The target is a CBS domain protein from Myxococcota: MTTQTHARTTRVTKHSKLTMNDVMTAQPVTVGRDQPLAVAHAMMREHGCRHLPVLEHGDLVGVVSQRDLYFLETIAGVDMDTDRVDDAMSSDAYAVTPDAPVQEVAAEMAAHKYGCAVVMERGRVAGIFTATDALRVLAGFVP

The starting design is a 66-residue minibinder: DPLARFERFRDSPARRAALRQIIRIAKQDPDYPGAARLYPFVEDGTLYVLIRDGGNERVRRFPLPQ

The predicted pose of the binder on its target:
Amino acid sequence: MTTQTHARTTRVTKHSKLTMNDVMTAQPVTVGRDQPLAVAHAMMREHGCRHLPVLEHGDLVGVVSQRDLYFLETIAGVDMDTDRVDDAMSSDAYAVTPDAPVQEVAAEMAAHKYGCAVVMERGRVAGIFTATDALRVLAGFVP
Amino acid sequence: DPLARFERFRDSPARRAALRQIIRIAKQDPDYPGAARLYPFVEDGTLYVLIRDGGNERVRRFPLPQ
């Protein structure tokens, strides 16, 4: 029911539950659903990321990954300059809130094989949390 | 000849639907070959994929959900 009762704390201690806000990559680069696949691939290279939230008019409509793009290159007739992100994206992106506990998000990602969770706040993309980020948290690295 | 069927299908209006279906299938099947070259075509509501992998060829069939 209550989403946030103690917002005054600026830091989460090691003995309390870490949340997406503590570990996510804030303000990730995004791509539009109608943009060419080549643009998404270039953005991943430029920004060193393997997942992009996909937007349409500011709304989250999916996620596209570097693995998706590599797989598409094996399909004859695919043109990275004219085929669109919409053709490659997963339209059922896993979205969570900034206060979602890391343990719950990681468990859901493992159970459903999601490569990332998109962190949404007030209808906007606020962050992204990847399987690699989950491994970093497990290894004791907190951003 | 599956390759000839791919060539005739390549410019068809159904190309994008076939593309989306192949991606959906591959995301659900981690054993789908990553090194193979895939040549999709649709006939009679069935998605066919010619798979060329190193010198081997095979054709897989998938129902097209729409």

The site runs from a target helix bearing Asp68, Phe71 and Leu72, through a nonpolar loop (Ile75 to Val78), to the acidic Asp83, Asp86 and Asp87. The binder meets it mainly with its second helix and first strand. Every structure and outcome here is computed, not measured. Each variant is compared with the parent sequence, the best design so far.

Binder Ile22, in the second helix, touches target Phe71 and Ile75, while binder Pro40, in the first strand, meets that same isoleucine. Would you expect I22W+P40F to loosen the binder's hold?

Result: Yes, the predicted hold is far looser. The complex cannot be modelled reliably, so the new contacts are unknown. Two large rings may crowd target Ile75, but neither mutation can be blamed alone.

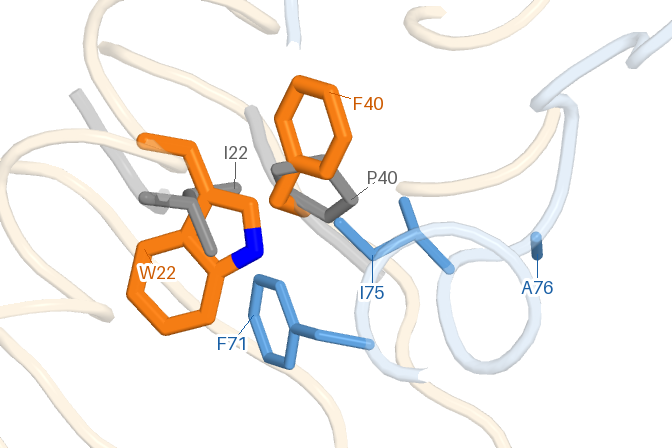
I22W+P40F, with old side chains in gray, new ones in orange, and target Phe71, Ile75 and Ala76 in blue. The close-ups each come from a single predicted structure, whose polar contacts are dashed; some don't hold up in repeat predictions, and the text doesn't count them.

Is it correct to say that I22Y, changing only the isoleucine beside target Phe71 and Ile75, outperforms the parent sequence?

Result: Incorrect; it is predicted to underperform. Tyr22 keeps target Ile75 but loses Phe71, and binder Leu19 slips off target Ile75. A compact aliphatic side chain probably fits here better than a long aromatic one.

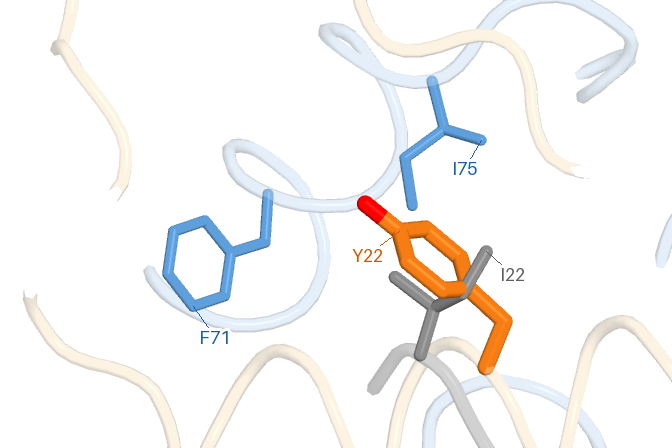
I22Y beside target Phe71 and Ile75.

On the binder's first strand, Tyr39 rests against target Ala76. True or false: Y39Q costs the binder some binding.

Result: True, predicted binding is lost. Gln39 finds no lasting partner, and binder Phe6 also leaves target Ala76. New contacts elsewhere, including a salt bridge from binder Arg10 to target Asp79, do not compensate. The ring likely covers the alanine better than a flexible amide can.

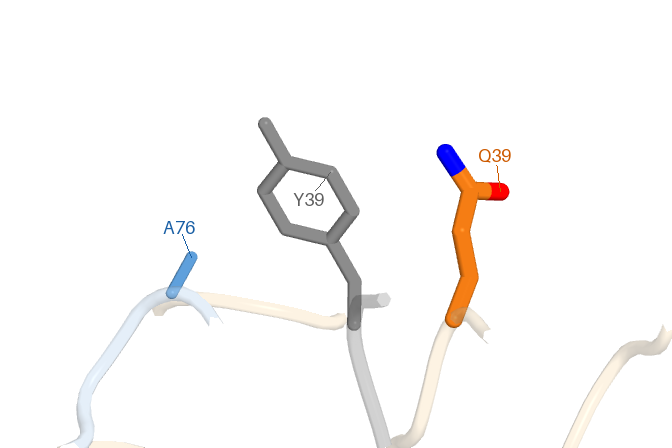
Y39Q beside target Ala76.

Binder Arg20, in the second helix, forms a salt bridge with target Asp86 and hydrogen-bonds to its backbone. Would you expect R20K to loosen the hold?

Result: No, the modelled hold is about the same, and the parent sequence stays. Lys20 keeps the salt bridge, loses the backbone bond and sits near the similarly charged target Arg33. That hydrogen bond appears dispensable.

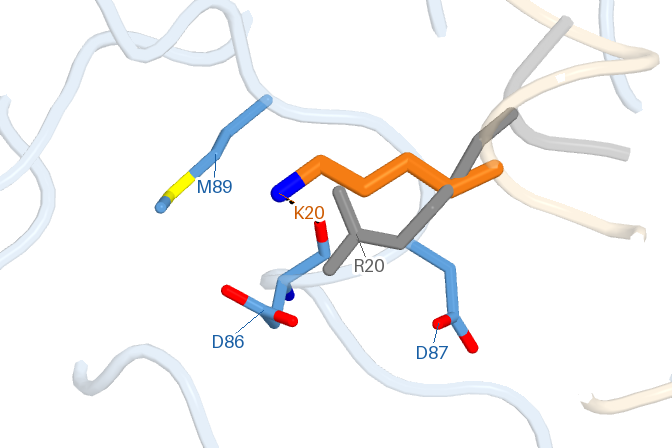
R20K with target Asp86, Asp87 and Met89.

One helical turn along, binder Ile23 lies against target Phe71 and Leu72. Is it correct to say that I23V outperforms the parent sequence?

Result: Correct; it is predicted to bind better and becomes the parent sequence. Val23 keeps both contacts and adds target Ala88, while binder Arg16 gains a salt bridge to target Asp86. Removing one carbon may let the helix settle more comfortably on this hydrophobic patch.

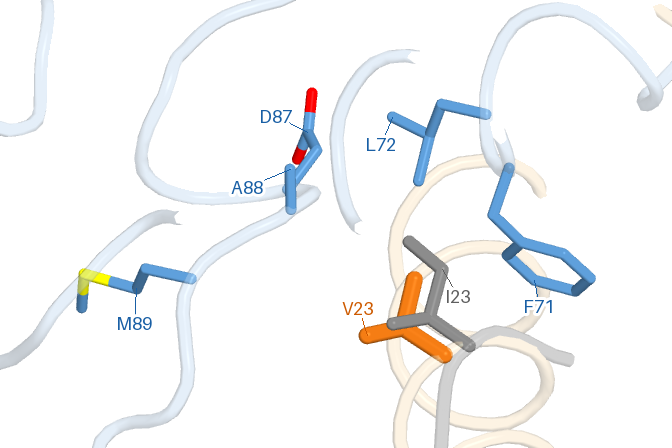
I23V among target Phe71, Leu72 and Ala88.

In the same helix, binder Arg15 pairs with target Asp83 and bonds to the backbone of Gly77, while binder Ala26 touches target Phe71. True or false: R15F+A26L costs binding.

Result: False; the predicted gain is large, and both mutations are carried forward. Phe15 lies on target Gly77, binder Arg16 takes over the backbone bond, and Leu26 meets target Phe71. Glycine leaves its backbone open to a flat ring, and leucine offers more nonpolar surface than alanine, so either or both may help.

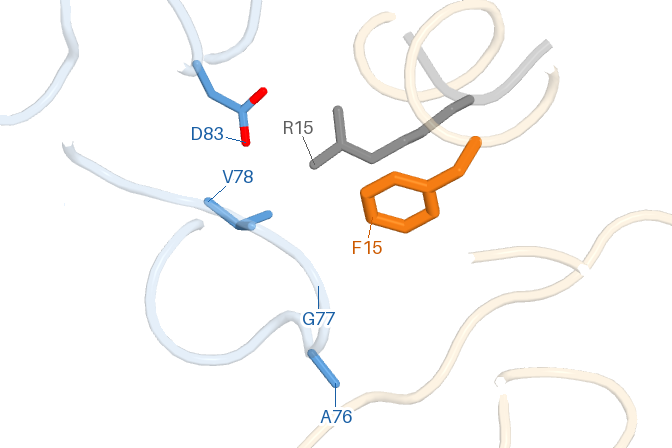
R15F with target Ala76, Gly77, Val78 and Asp83.

Binder Val23 now touches target Phe71 and Leu72, and Tyr32, in a binder loop, leans on the same phenylalanine. Would you expect V23L+Y32W to loosen the hold?

Result: Yes, it loosens in the prediction. Both residues keep their partners, and Leu23 adds target Ala88, so the contacts do not explain the decline. Extra bulk at either position may fit less comfortably.

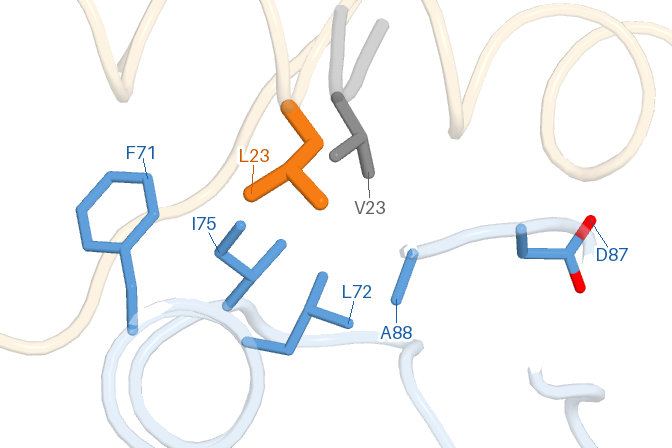
V23L among target Phe71, Leu72, Ile75 and Ala88.

Is it correct to say that Y32I, replacing the binder loop's ring against target Phe71, outperforms the parent sequence?

Result: Correct; computed binding improves, and Y32I joins the parent sequence. Yet Ile32 makes no persistent contact with the target, leaving the gain unexplained. Perhaps, with binder Leu26 now against target Phe71, a large ring nearby is more hindrance than help.

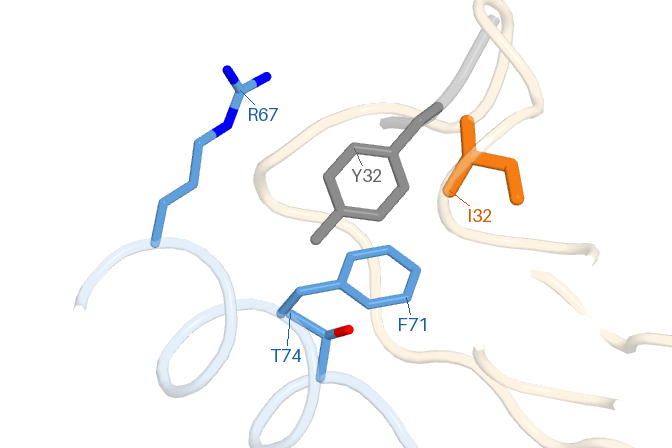
Y32I with target Arg67, Phe71 and Thr74.

Arg37, on the binder's first strand, hydrogen-bonds to the backbone of target Glu73 and lies against Ala76. True or false: R37T costs binding.

Result: True, modelled binding falls. Thr37 only grazes target Thr74 and Ala76, although binder Leu38 gains a contact with that target threonine. The new side chain is probably too short to replace arginine's reach to the backbone.

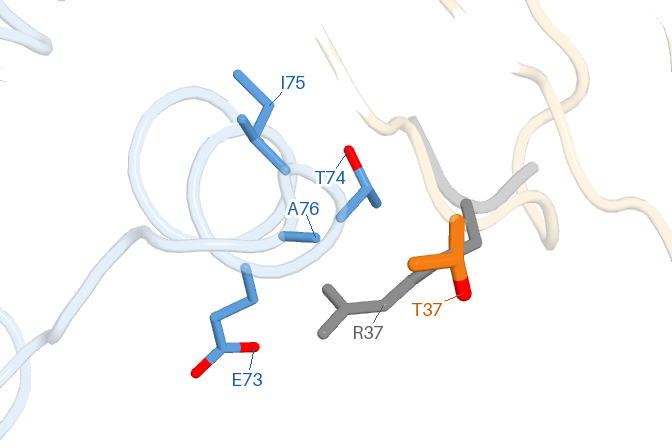
R37T alongside target Glu73, Thr74, Ile75 and Ala76.

In the second helix, binder Leu19 touches target Val78, Asp83 and Asp87. Binder Lys27 forms a salt bridge with target Asp68, lies along Phe71 and bonds to the backbone of Ala88. Would you expect L19I+K27Y to loosen the hold?

Result: Yes, the predicted hold loosens greatly. Ile19 retains only target Asp87. Tyr27 touches target Arg67, Asp68 and Phe71 and hydrogen-bonds to the aspartate, but the salt bridge and backbone bond are gone. Lost charge and poorer packing could both contribute.

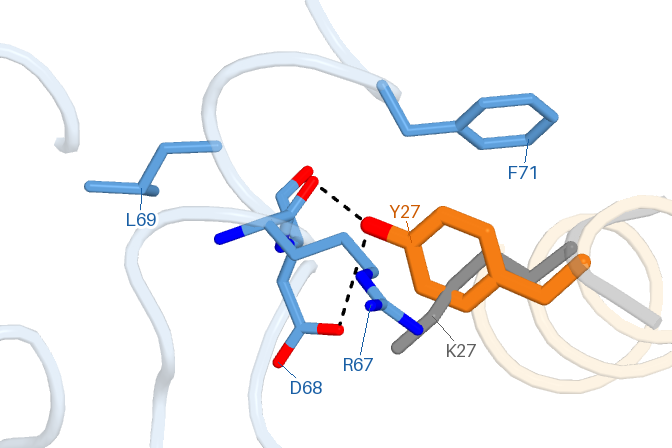
K27Y, with the old binder laid onto the new pose, near target Arg67, Asp68 and Phe71.

K27F changes only that lysine, the partner of target Asp68, Phe71 and Ala88. Is it correct to say that this variant outperforms the parent sequence?

Result: Incorrect; its computed binding is far worse. Phe27 rests against target Arg67 and Phe71 but makes neither polar interaction, and binder Arg16, Leu19 and Arg20 each lose contact with part of the acidic patch. Lysine's charged tip seems to anchor the helix in a way a ring cannot.

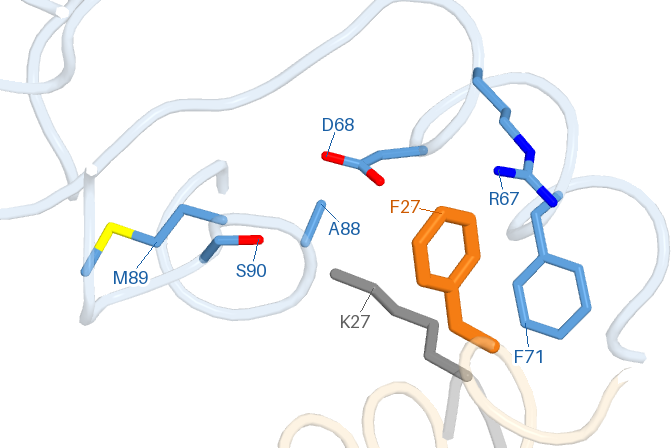
K27F among target Arg67, Asp68, Phe71 and Ala88.

Binder Arg10, in the first helix, touches target Gly77, while binder Leu19 spans target Val78, Asp83 and Asp87. True or false: R10H+L19P costs binding.

Result: True, and the predicted loss is large. His10 has no stable partner, Pro19 keeps only target Asp87, and binder Arg16 loses its bond to target Gly77. Proline lacks a backbone amide hydrogen and may distort the helix, though its effect is not separated from histidine's.

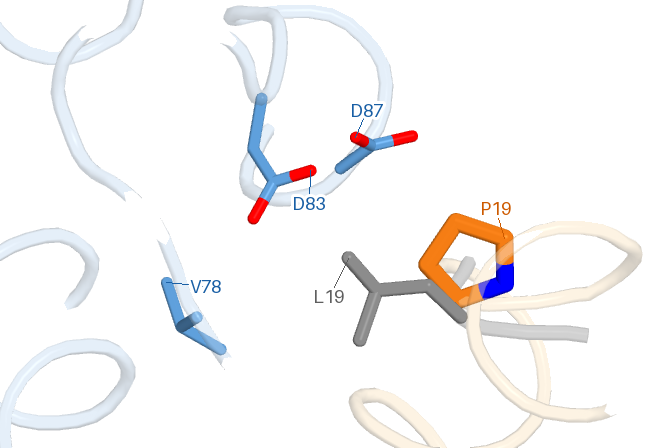
L19P with target Val78, Asp83 and Asp87.

Binder Arg20 pairs with target Asp86, touches Asp87 and lies near Arg33, while Gly34, in a binder loop, just brushes target Thr74. Would you expect R20G+G34L to loosen the hold?

Result: No, the computed hold is essentially unchanged, and neither mutation is kept. Gly20 trades the salt bridge for a backbone hydrogen bond to target Asp87, and Leu34 remains peripheral. Repulsion from target Arg33 may limit that bridge's value, or the mutations may offset each other.

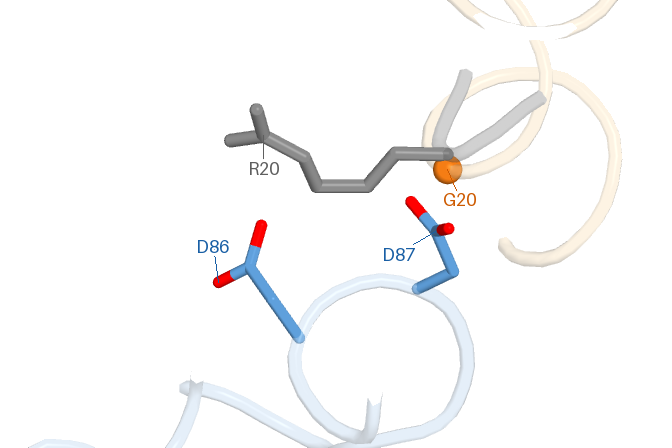
R20G beside target Asp86 and Asp87.

Is it correct to say that G34N, changing only the loop glycine that skims target Thr74, outperforms the parent sequence?

Result: Incorrect; predicted performance is on par, so glycine stays. Asn34 hardly reaches target Thr74 either, suggesting that this position lies too far out to matter much.

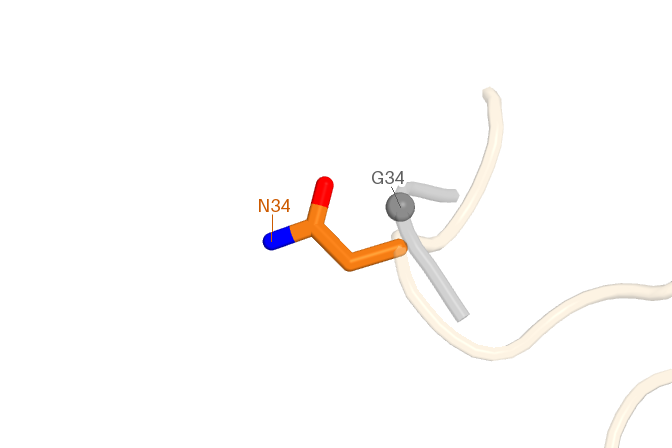
G34N, with no target residue close enough to be drawn.

Binder Phe6, in the first helix, touches target Ala76. On the strand, binder Leu38 sits against target Phe71 and Ile75, and its backbone bonds to those of Thr74 and Ala76. True or false: F6H+L38A costs binding.

Result: True, binding is predicted to drop. His6 still meets target Ala76, and Ala38 keeps the backbone bonds but loses the hydrophobic contacts. That loss is a plausible cause, although the more polar histidine may share responsibility.

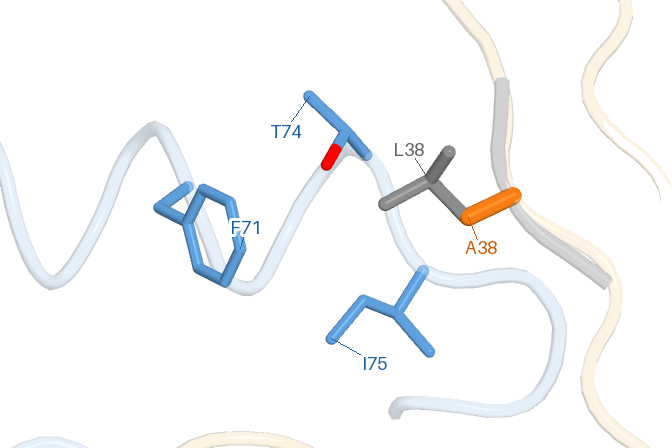
L38A with target Phe71, Thr74 and Ile75.

Binder Phe15 lies over target Gly77. Would you expect F15L to loosen the hold?

Result: Yes, the modelled hold is much looser. Leu15 still touches target Gly77, so the contact alone does not account for the difference. A flat ring probably covers this exposed backbone better than a branched side chain does.

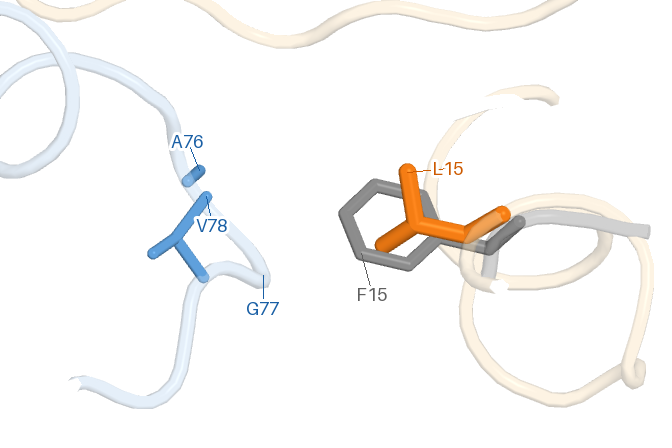
F15L beside target Ala76, Gly77 and Val78.

The best design overall carries R15F+I23V+A26L+Y32I, has a confidently modelled interface, and is predicted to bind far better than the start: DPLARFERFRDSPAFRAALRQIVRILKQDPDIPGAARLYPFVEDGTLYVLIRDGGNERVRRFPLPQ

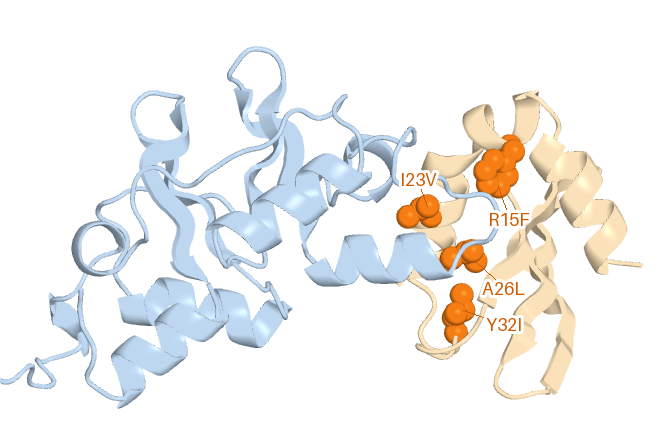
The whole final complex, with the target in pale blue, the binder in pale orange and the side chains changed from the start as orange spheres.

What, then, does this target want from a binder? Around target Phe71, Leu72 and Ile75, the predictions favor aliphatic side chains of moderate size: binder Val23, along with Leu26 and Leu38, though those two are changed only in paired mutations. They also prefer isoleucine to tyrosine at binder positions 22 and 32. Rings are favored instead over the target's small loop residues, with binder Phe15 on target Gly77 and binder Tyr39 on target Ala76.

Among polar contacts, the predictions favor binder Lys27, reaching target Asp68 and the Ala88 backbone, and binder Arg37, reaching the backbone of target Glu73. The best design also retains its strand's backbone pairing and keeps binder Arg16 and Leu19 against the acidic patch, while binder positions 20 and 34 appear tolerant. The changes to avoid, on this computed evidence, are an aromatic residue at binder position 27, loss of the ring at 15 or 39, and a short side chain at 37, and probably also proline at 19 or large rings at 22 and 40 together.